Variants of a minibinder against antibiotic biosynthesis monooxygenase

The target is antibiotic biosynthesis monooxygenase from Desulfovibrionales, possibly a single domain of it.

Target sequence: MIHVVAHVTLRPGTAPVFLREFRDLAVLVRQEPGCVDYFPARDVDMGLHFQPLDPDRVTVLEKWTSRRALESHLRSGHMRGFEDRIKDIVLDMKLTIVEEV

Starting binder sequence: MVMEYVELLQAGASPEEIVELAVEKTGDLEEVGKFLNEVGEEYKRVAKENGTEDEQLEAKEISFLVSMHFMNVEVNALAAQ

Predicted starting complex, target first:
């Protein structure tokens, strides 16, 4: 089981545009072999010192049955199409790809 | 060579062209990745020192697109193995 956390930093005020495009993408991604979870998330302010809150960040949470399933996802045509549609609003992305120990 | 690529980006070269040029020149993806990361950091640094706020945001966007296009090259290379 592979878990992915993607922290996507966006131009100020563009999260609604990103989320609209992501919603359409997610319909296709959730049908991919080995996709267990694929959804966007936002910060929940719990008032904790360790929370680096950012109103212009979307966190994508993913779960895949295998490395091969994730690799196939990353090569998919719908991912290329999505990347092209959001290319003008993304400022940074950090990927964390992990498995349970 | 880092500044040469920064100058190409400043002149309007696309992120895709930058990645293709770097890969063609060496073909060693590990070295290309390190090099393109340096290009992106330098491009953002120059914009931070010399640019407006909008130019700084654009530099972040373009640097991200260079990284994204290169990741697609890396992913495709894994499939060929």
């Amino acid at each position: 089981m592979i878990h992915v956390v993607a922290h996507v930093t966006l131009r100020p005020g563009t999260a609604p545009v990103f989320l609209r495009e992501f919603r359409d993408l997610a319909v296709l991604v959730r049908q991919e072999p080995g996709c267990v979870d694929y959804f966007p998330a936002r910060d929940v302010d719990m008032g904790l010192h360790f929370q680096p809150l950012d109103p212009d960040r979307v966190t994508v949470l993913e779960k895949w049955t295998s490395r091969r399933a994730l690799e196939s996802h990353l090569r998919s045509g719908h991912m290329r199409g999505f990347e092209d549609r959001i290319k003008d609003i993304v400022l940074d992305m950090k990927l964390t790809i992990v498995e349970e120990v | 060579m880092v500044m040469e690529y920064v100058e190409l980006l400043q002149a309007g070269a696309s992120p895709e062209e930058i990645v293709e040029l770097a890969v063609e020149k060496t073909g060693d993806l590990e070295e290309v990745g390190k090099f393109l990361n340096e290009v992106g950091e330098e491009y953002k640094r120059v914009a931070k020192e010399n640019g407006t706020e909008d130019e700084q945001l654009e530099a972040k966007e373009i640097s991200f697109l260079v990284s994204m296009h290169f990741m697609n090259v890396e992913v495709n290379a894994l499939a060929a193995q």

All structures and outcomes here come from computer prediction, and none has been confirmed by experiment.

1. Q: With the starting design as the reference, what follows from Glu61→Asp and Phe64→Tyr, both on the binder's fourth helix? A: The calculation strongly disfavors the pair. In the reference, Glu61 forms a salt bridge with target Arg11 and rests against target Leu91, while Phe64 lies on target Val90, Asp92 and Met93. The variant cannot be placed reliably on the target, so its contacts are unknown and neither change can be singled out.

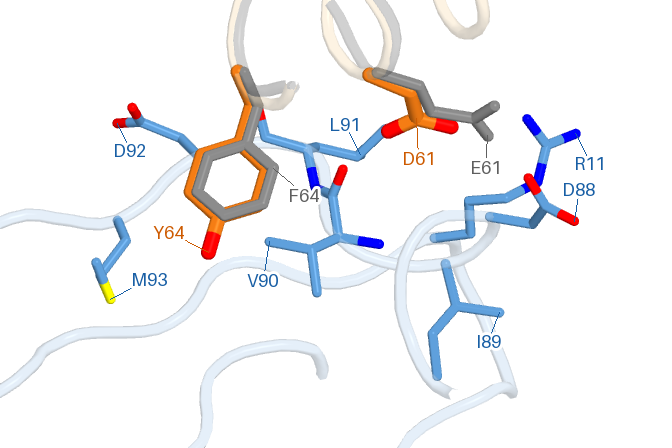
Glu61→Asp and Phe64→Tyr overlaid on the reference pose near target Arg11, Val90 and Met93, with old side chains gray, new ones orange and target residues blue. The close-ups each come from a single predicted structure, whose polar contacts are dashed; the description keeps to bonds found in a majority of the models.

2. Q: How does the binder fare with Phe64→Tyr and Asn72→Leu? A: The calculation is about indifferent, and the reference stays. Tyr64 covers the same target residues as phenylalanine, suggesting room for a hydroxyl. Leu72 gives up asparagine's hydrogen bonds to target Arg80 and Glu83 and only grazes target Leu74 and Arg80. Either that loss costs little or the tyrosine offsets it.

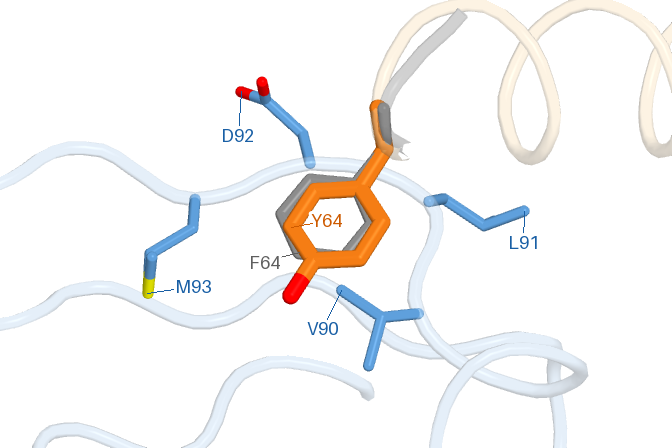
Phe64→Tyr beside target Val90, Leu91, Asp92 and Met93.

3. Q: What if the same binder positions take Phe64→Met and Asn72→Tyr? A: This version is heavily disfavored and yields no dependable complex. Methionine removes the flat ring that lies on target Val90, Asp92 and Met93, while tyrosine puts a much larger group where Asn72 bonds to target Arg80 and Glu83. Lost packing and crowding are both plausible causes.

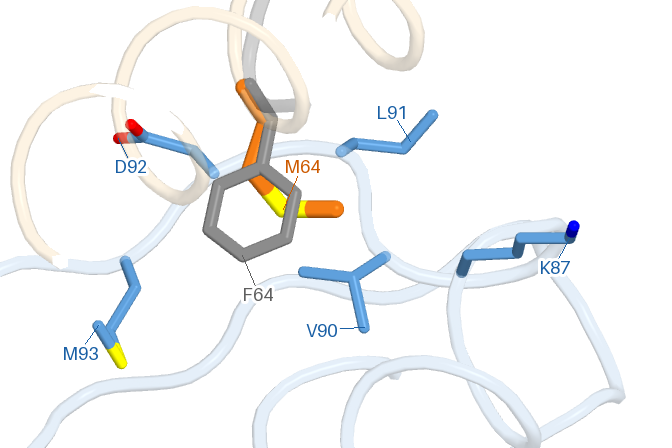
Phe64→Met overlaid on the reference pose, with target Val90, Asp92 and Met93.

4. Q: How does Leu57→Phe combine with Phe64→Met in the binder? A: The calculation disfavors it by a wide margin. Leu57 ordinarily fits against target Arg11 and Leu91, where a rigid ring may be awkward, but the variant's placement is too uncertain to show this. Met64 is shared with step 3, which hints that position 64 prefers an aromatic ring without establishing it.

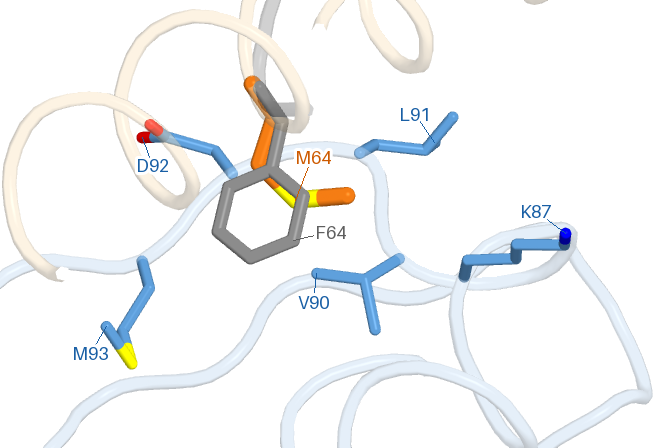
Phe64→Met set on the reference pose among target Lys87, Val90, Leu91 and Met93.

5. Q: What comes of the binder changes Lys60→Gln and Asn76→Ile? A: They are strongly disfavored, with no trustworthy pose. In the reference, Lys60 leans on target Leu91, presumably through the hydrocarbon part of its long side chain, and Asn76 just brushes target Arg75. Glutamine offers less of that hydrocarbon, and isoleucine puts a nonpolar group near a charge. Either could contribute.

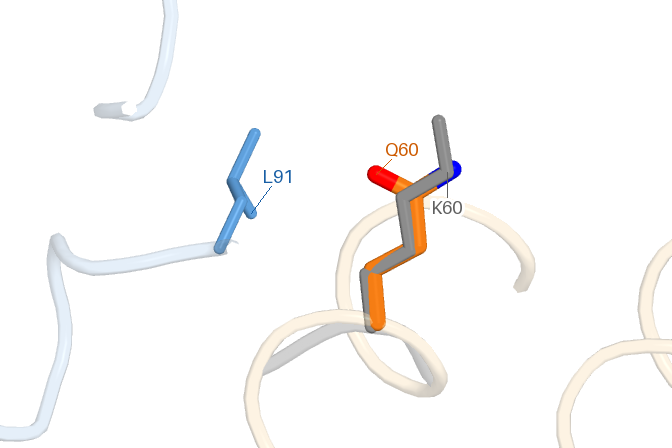
Lys60→Gln overlaid on the reference pose next to target Leu91.

6. Q: Where do Leu57→Ser and Glu61→Tyr leave the binder? A: Far behind the reference, sharply disfavored by the calculation. Both original residues press on target Arg11 and Leu91, so the changes disturb the same patch. Serine offers little nonpolar surface, and tyrosine replaces a charged partner for the arginine with a bulky ring. Without a reliable complex, these explanations remain inferences.

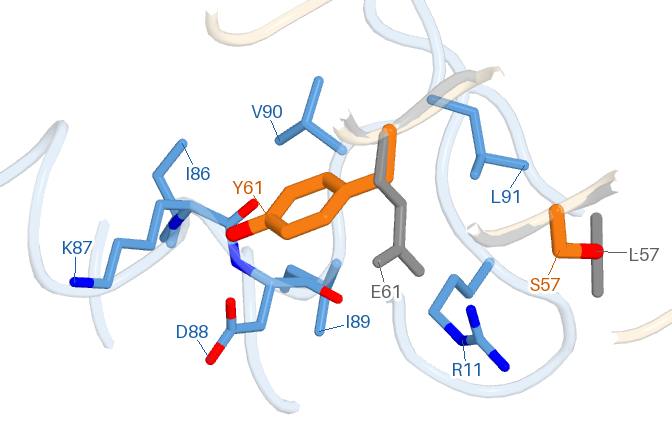
Leu57→Ser and Glu61→Tyr placed on the reference pose near target Arg11, Asp88 and Leu91.

7. Q: What is the effect of Glu61→Asp with Met68→Arg in the binder? A: The calculation comes down heavily against them and finds no settled arrangement. Met68 rests on target Glu83 in the reference, and although arginine could in principle pair with that acid, no benefit appears. Asp61 keeps its charge on a shorter arm, which might reach target Arg11 less well while still being repelled by target Asp88.

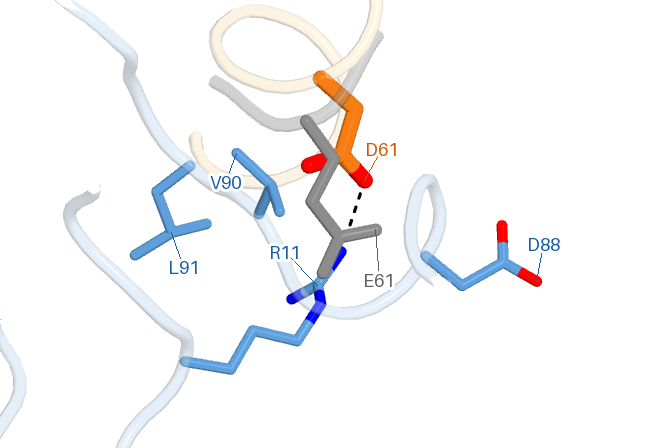
Glu61→Asp with target Arg11, Asp88, Val90 and Leu91.

8. Q: How are the binder changes Lys60→Arg and Phe64→Val judged? A: Together they are greatly disfavored, and the binder's position becomes uncertain. Arginine preserves the positive charge beside target Leu91 but has a broader tip. Valine is probably too small to span target Val90, Asp92 and Met93, and its branching near the backbone suits a helix less well. The pairing leaves their shares unresolved.

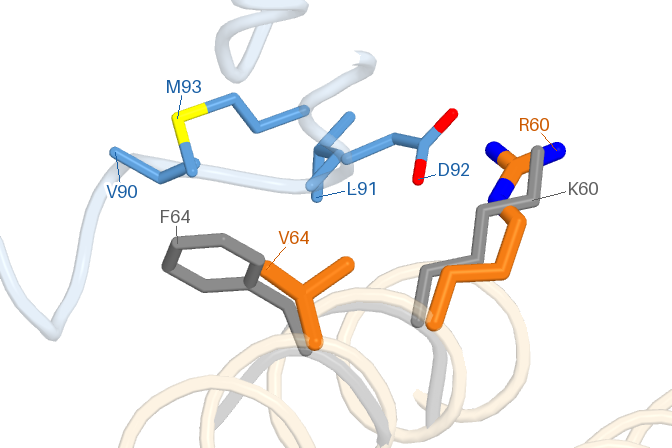
Lys60→Arg and Phe64→Val overlaid on the reference pose, with target Val90 through Met93.

9. Q: What happens when the binder takes Glu61→Ala and Phe64→Tyr? A: The variant is strongly disfavored by the calculation and has no credible pose. Alanine can neither bridge to target Arg11 nor offer any other polar side-chain contact, and it has little surface for target Leu91. Since Tyr64 is tolerated in step 2, suspicion falls mainly on position 61.

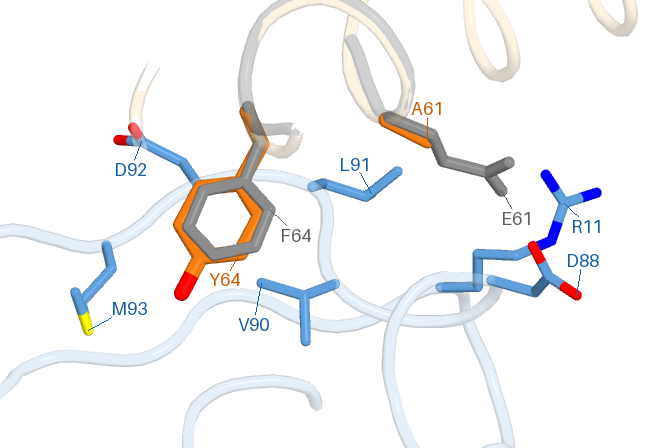
Glu61→Ala and Phe64→Tyr set on the reference pose near target Arg11, Leu91 and Met93.

10. Q: What do Met71→Leu and Asn76→Gln do for the binder? A: The calculation disfavors them severely. In the reference, Met71 only skims target Leu95, and Asn76 only skims target Arg75. Both changes are chemically mild, yet no reliable complex is predicted. Such light contacts do not explain so large an effect.

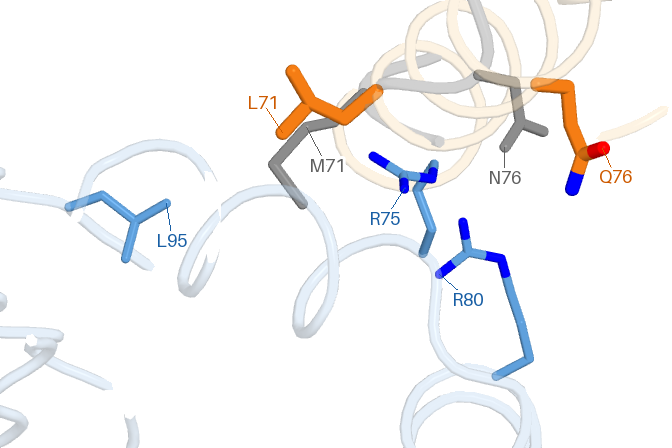
Met71→Leu and Asn76→Gln overlaid on the reference pose, with target Arg75, Arg80 and Leu95.

11. Q: How does the binder fare with Phe64→Tyr and Asn72→His? A: This pair is strongly favored and becomes the reference. Tyr64 retains the packing on target Val90, Asp92 and Met93. His72 keeps the hydrogen bonds to target Arg80 and Glu83 and adds packing against that arginine. The variant differs from step 2 only at position 72, so histidine clearly outperforms leucine there, probably because its ring combines polar atoms with a flat surface. Whether Tyr64 itself helps is unresolved.

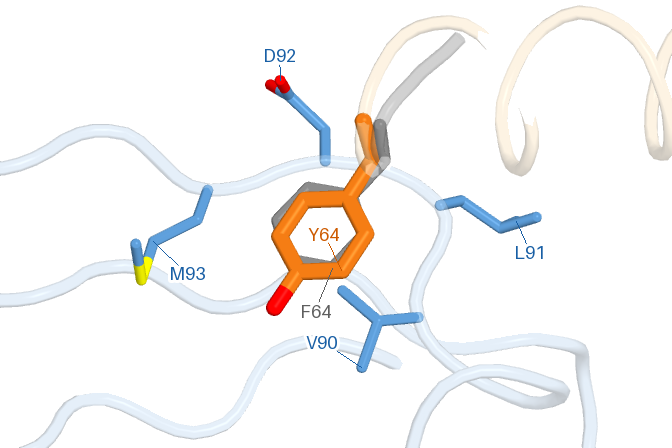
Phe64→Tyr against target Val90, Leu91, Asp92 and Met93.

12. Q: With Tyr64 and His72 carried forward, what follows from the binder changes Glu61→Leu and Met68→Ile? A: They are heavily disfavored, leaving no dependable pose. Leucine removes the salt bridge to target Arg11 and supplies no polar group in its place. Isoleucine substitutes a stiffer, branched shape for the methionine lying on target Glu83. This step alone cannot separate the two.

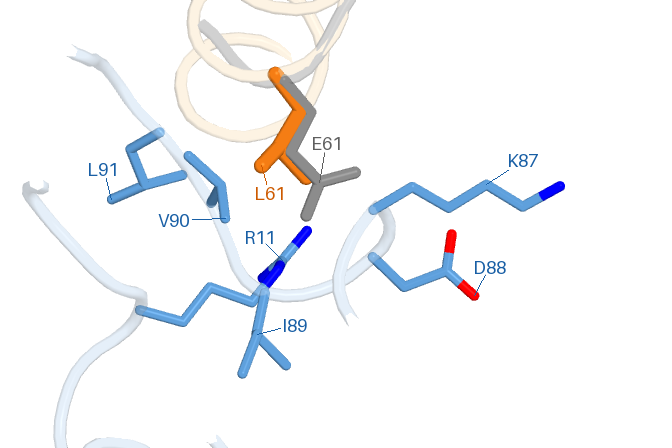
Glu61→Leu placed on the reference pose near target Arg11, Lys87, Asp88 and Val90.

13. Q: What if Glu61→Leu comes with Glu58→Lys in the binder? A: Again the calculation strongly disfavors the variant and cannot place it with confidence. In the reference, Glu58 makes glancing contact with target Arg11, and Glu61 bridges to it. The changes remove both acids and bring a positive charge near the arginine, so lost attraction and added repulsion are a reasonable reading.

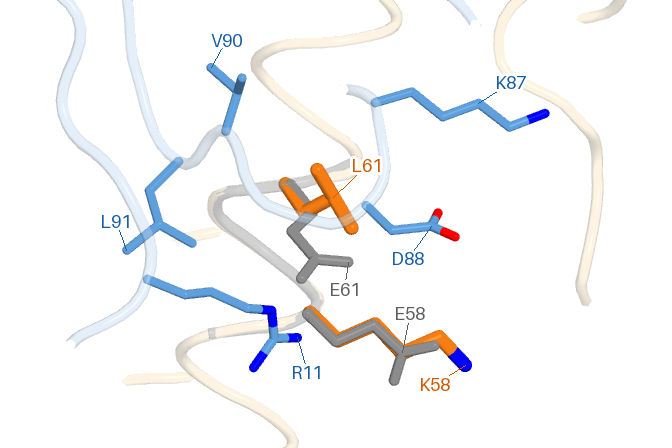
Glu58→Lys and Glu61→Leu overlaid on the reference pose, with target Arg11, Asp88 and Leu91.

14. Q: How does a binder with Met68→Val and Ala79→Glu compare? A: It is plainly disfavored. The shorter Val68 scarcely reaches target Glu83, whereas Glu79 rests on target Arg75 as alanine does, without forming a salt bridge. New packing appears between binder Glu61 and target Asp88, and between binder Leu78 and target Glu71. The thinner contact at position 68 may outweigh these gains.

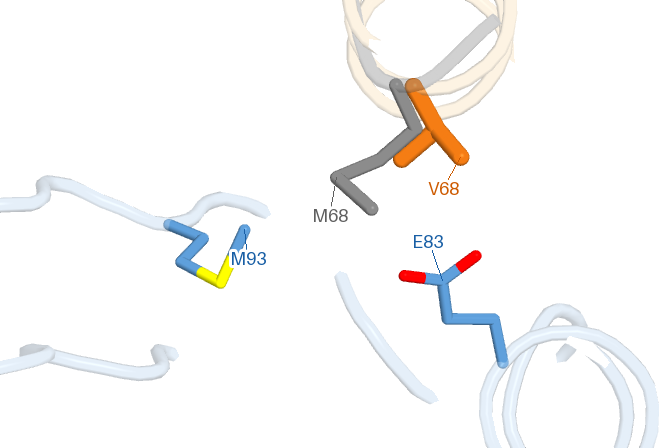
Met68→Val beside target Glu83 and Met93.

15. Q: What results from Met68→Glu and Leu78→Tyr in the binder? A: The pair is disfavored by a large margin, and its contacts cannot be read reliably. Glutamate would put a negative charge where methionine lies against target Glu83, making repulsion likely. Leu78 only brushes target Glu71 in the reference, but a cost from the larger tyrosine cannot be excluded.

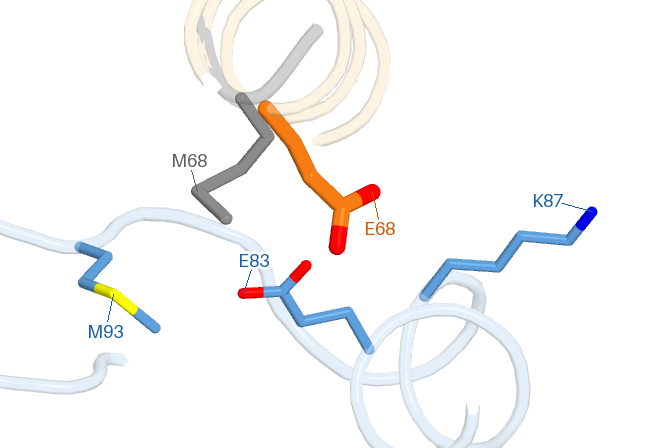
Met68→Glu with target Glu83, Lys87 and Met93.

16. Q: Where do Met68→Ile and Asn76→Trp put the binder? A: The calculation disfavors them. Ile68 still lies against target Glu83, and binder Leu78 gains packing on target Glu71. Trp76 rests on target Arg75 but loses the hydrogen bond that Asn76 makes to it in the current reference, which may be a poor trade. Because Ile68 permits a defined complex here, Leu61 looks the likelier cause of the larger drop in step 12.

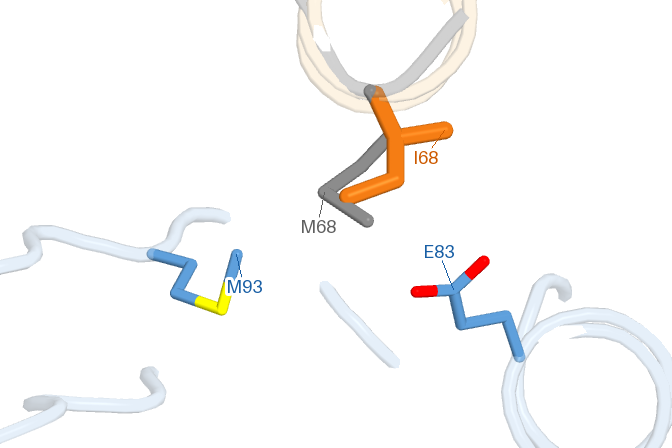
Met68→Ile next to target Glu83 and Met93.

17. Q: What is the verdict on the binder changes Leu57→Ser and Met71→Asn? A: Strongly disfavored, with no secure placement on the target. Leu57 ordinarily fits against target Arg11 and Leu91, and Met71 lightly meets target Glu83 and Leu95. Both changes replace nonpolar side chains with smaller polar ones less inclined to form helices, so the packing, the helix or both may suffer.

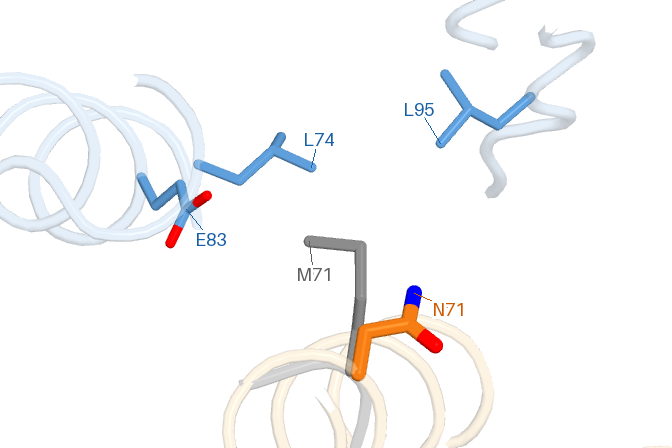
Met71→Asn overlaid on the reference pose near target Leu74, Glu83 and Leu95.

18. Q: How does the binder respond to Asp54→Glu and Asn76→Asp? A: The calculation favors the pair, and both changes enter the reference. Asp54 has no consistent target contact, but the longer Glu54 reaches target Arg11 and forms a salt bridge. Asp76 replaces a hydrogen bond to target Arg75 with salt bridges to target Arg75 and Arg80. Better charge matching probably explains the gain, though neither change can claim it alone.

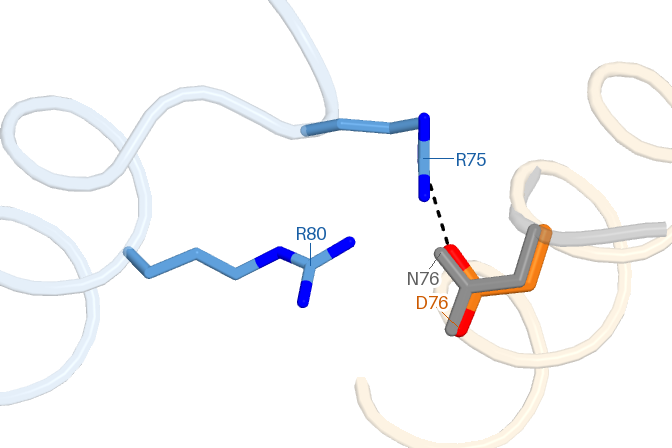
Asn76→Asp with target Arg75 and Arg80.

19. Q: What happens with Glu61→Asn and Leu65→Gln in the binder? A: The variant is favored by the calculation and becomes the reference. Glu61 bridges to target Arg11 but also sits against the like-charged target Asp88. Neutral Asn61 keeps that packing and hydrogen-bonds to the backbone of target Lys87, Asp88 and Val90, while binder Glu58 now bridges to target Arg11. Gln65 preserves leucine's packing on target Lys87 and adds a hydrogen bond to target Asp88. Relieved repulsion and new hydrogen bonds plausibly both help, but the changes are not tested separately. Unlike aspartate, asparagine has a side-chain hydrogen-bond donor, which may explain the contrast with steps 1 and 7.

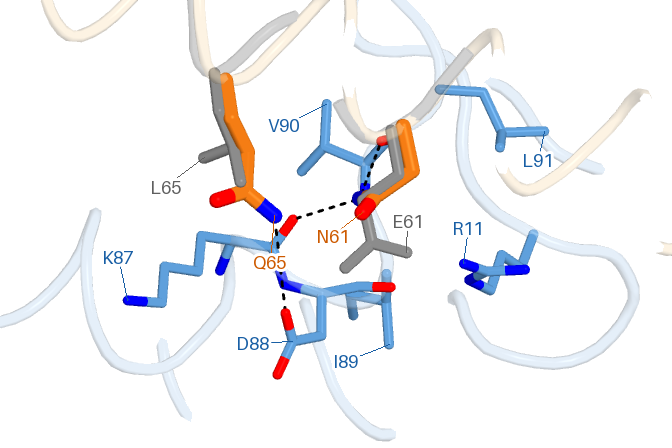
Glu61→Asn and Leu65→Gln near target Arg11, Lys87, Asp88 and Val90.

The best design overall comes from step 19, and the calculation strongly favors it over the start. It carries Asp54→Glu, Glu61→Asn, Phe64→Tyr, Leu65→Gln, Asn72→His and Asn76→Asp, and its interface is predicted with confidence.

Final binder sequence: MVMEYVELLQAGASPEEIVELAVEKTGDLEEVGKFLNEVGEEYKRVAKENGTEEEQLEAKNISYQVSMHFMHVEVDALAAQ

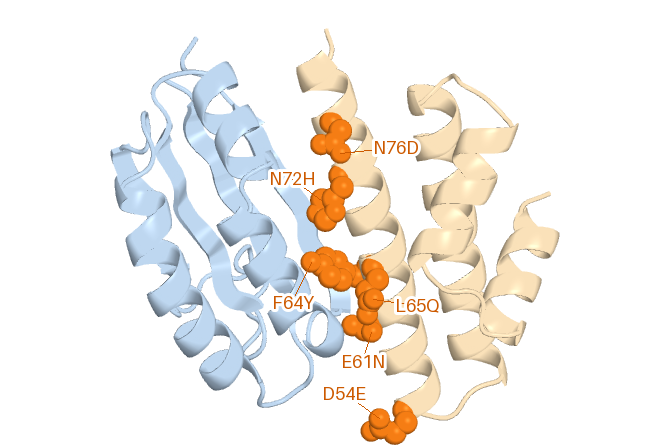
The whole final complex, with the target pale blue, the binder pale orange and side chains that differ from the start shown as orange spheres.

For this target, the predictions favor a binder helix that combines packing with well-placed polar groups. Binder Leu57 and Lys60 lie on target Leu91, and an aromatic ring at position 64 covers target Val90 and Met93. Against the target's helical surface, binder Met68 rests on target Glu83, Val75 on target Leu74 and Arg75, and Ala79 on target Arg75.

Among polar groups, the predictions favor neutral amides at binder positions 61 and 65, facing target Lys87 and Asp88, and histidine at 72, meeting target Arg80 and Glu83. Acids suit the target's arginines. In the final model, binder Glu58 pairs with target Arg11 and binder Asp76 with target Arg80, although the other salt bridges of step 18 are no longer evident.

The calculation disfavors variants that lose the ring at binder position 64, put aspartate, alanine, leucine or tyrosine at 61, or replace Leu57, Lys60, Met68 or Met71. The same holds for lysine at 58 and for isoleucine, glutamine or tryptophan at 76. Because every step pairs two changes, these are patterns to avoid, and the cost of each single change remains uncertain.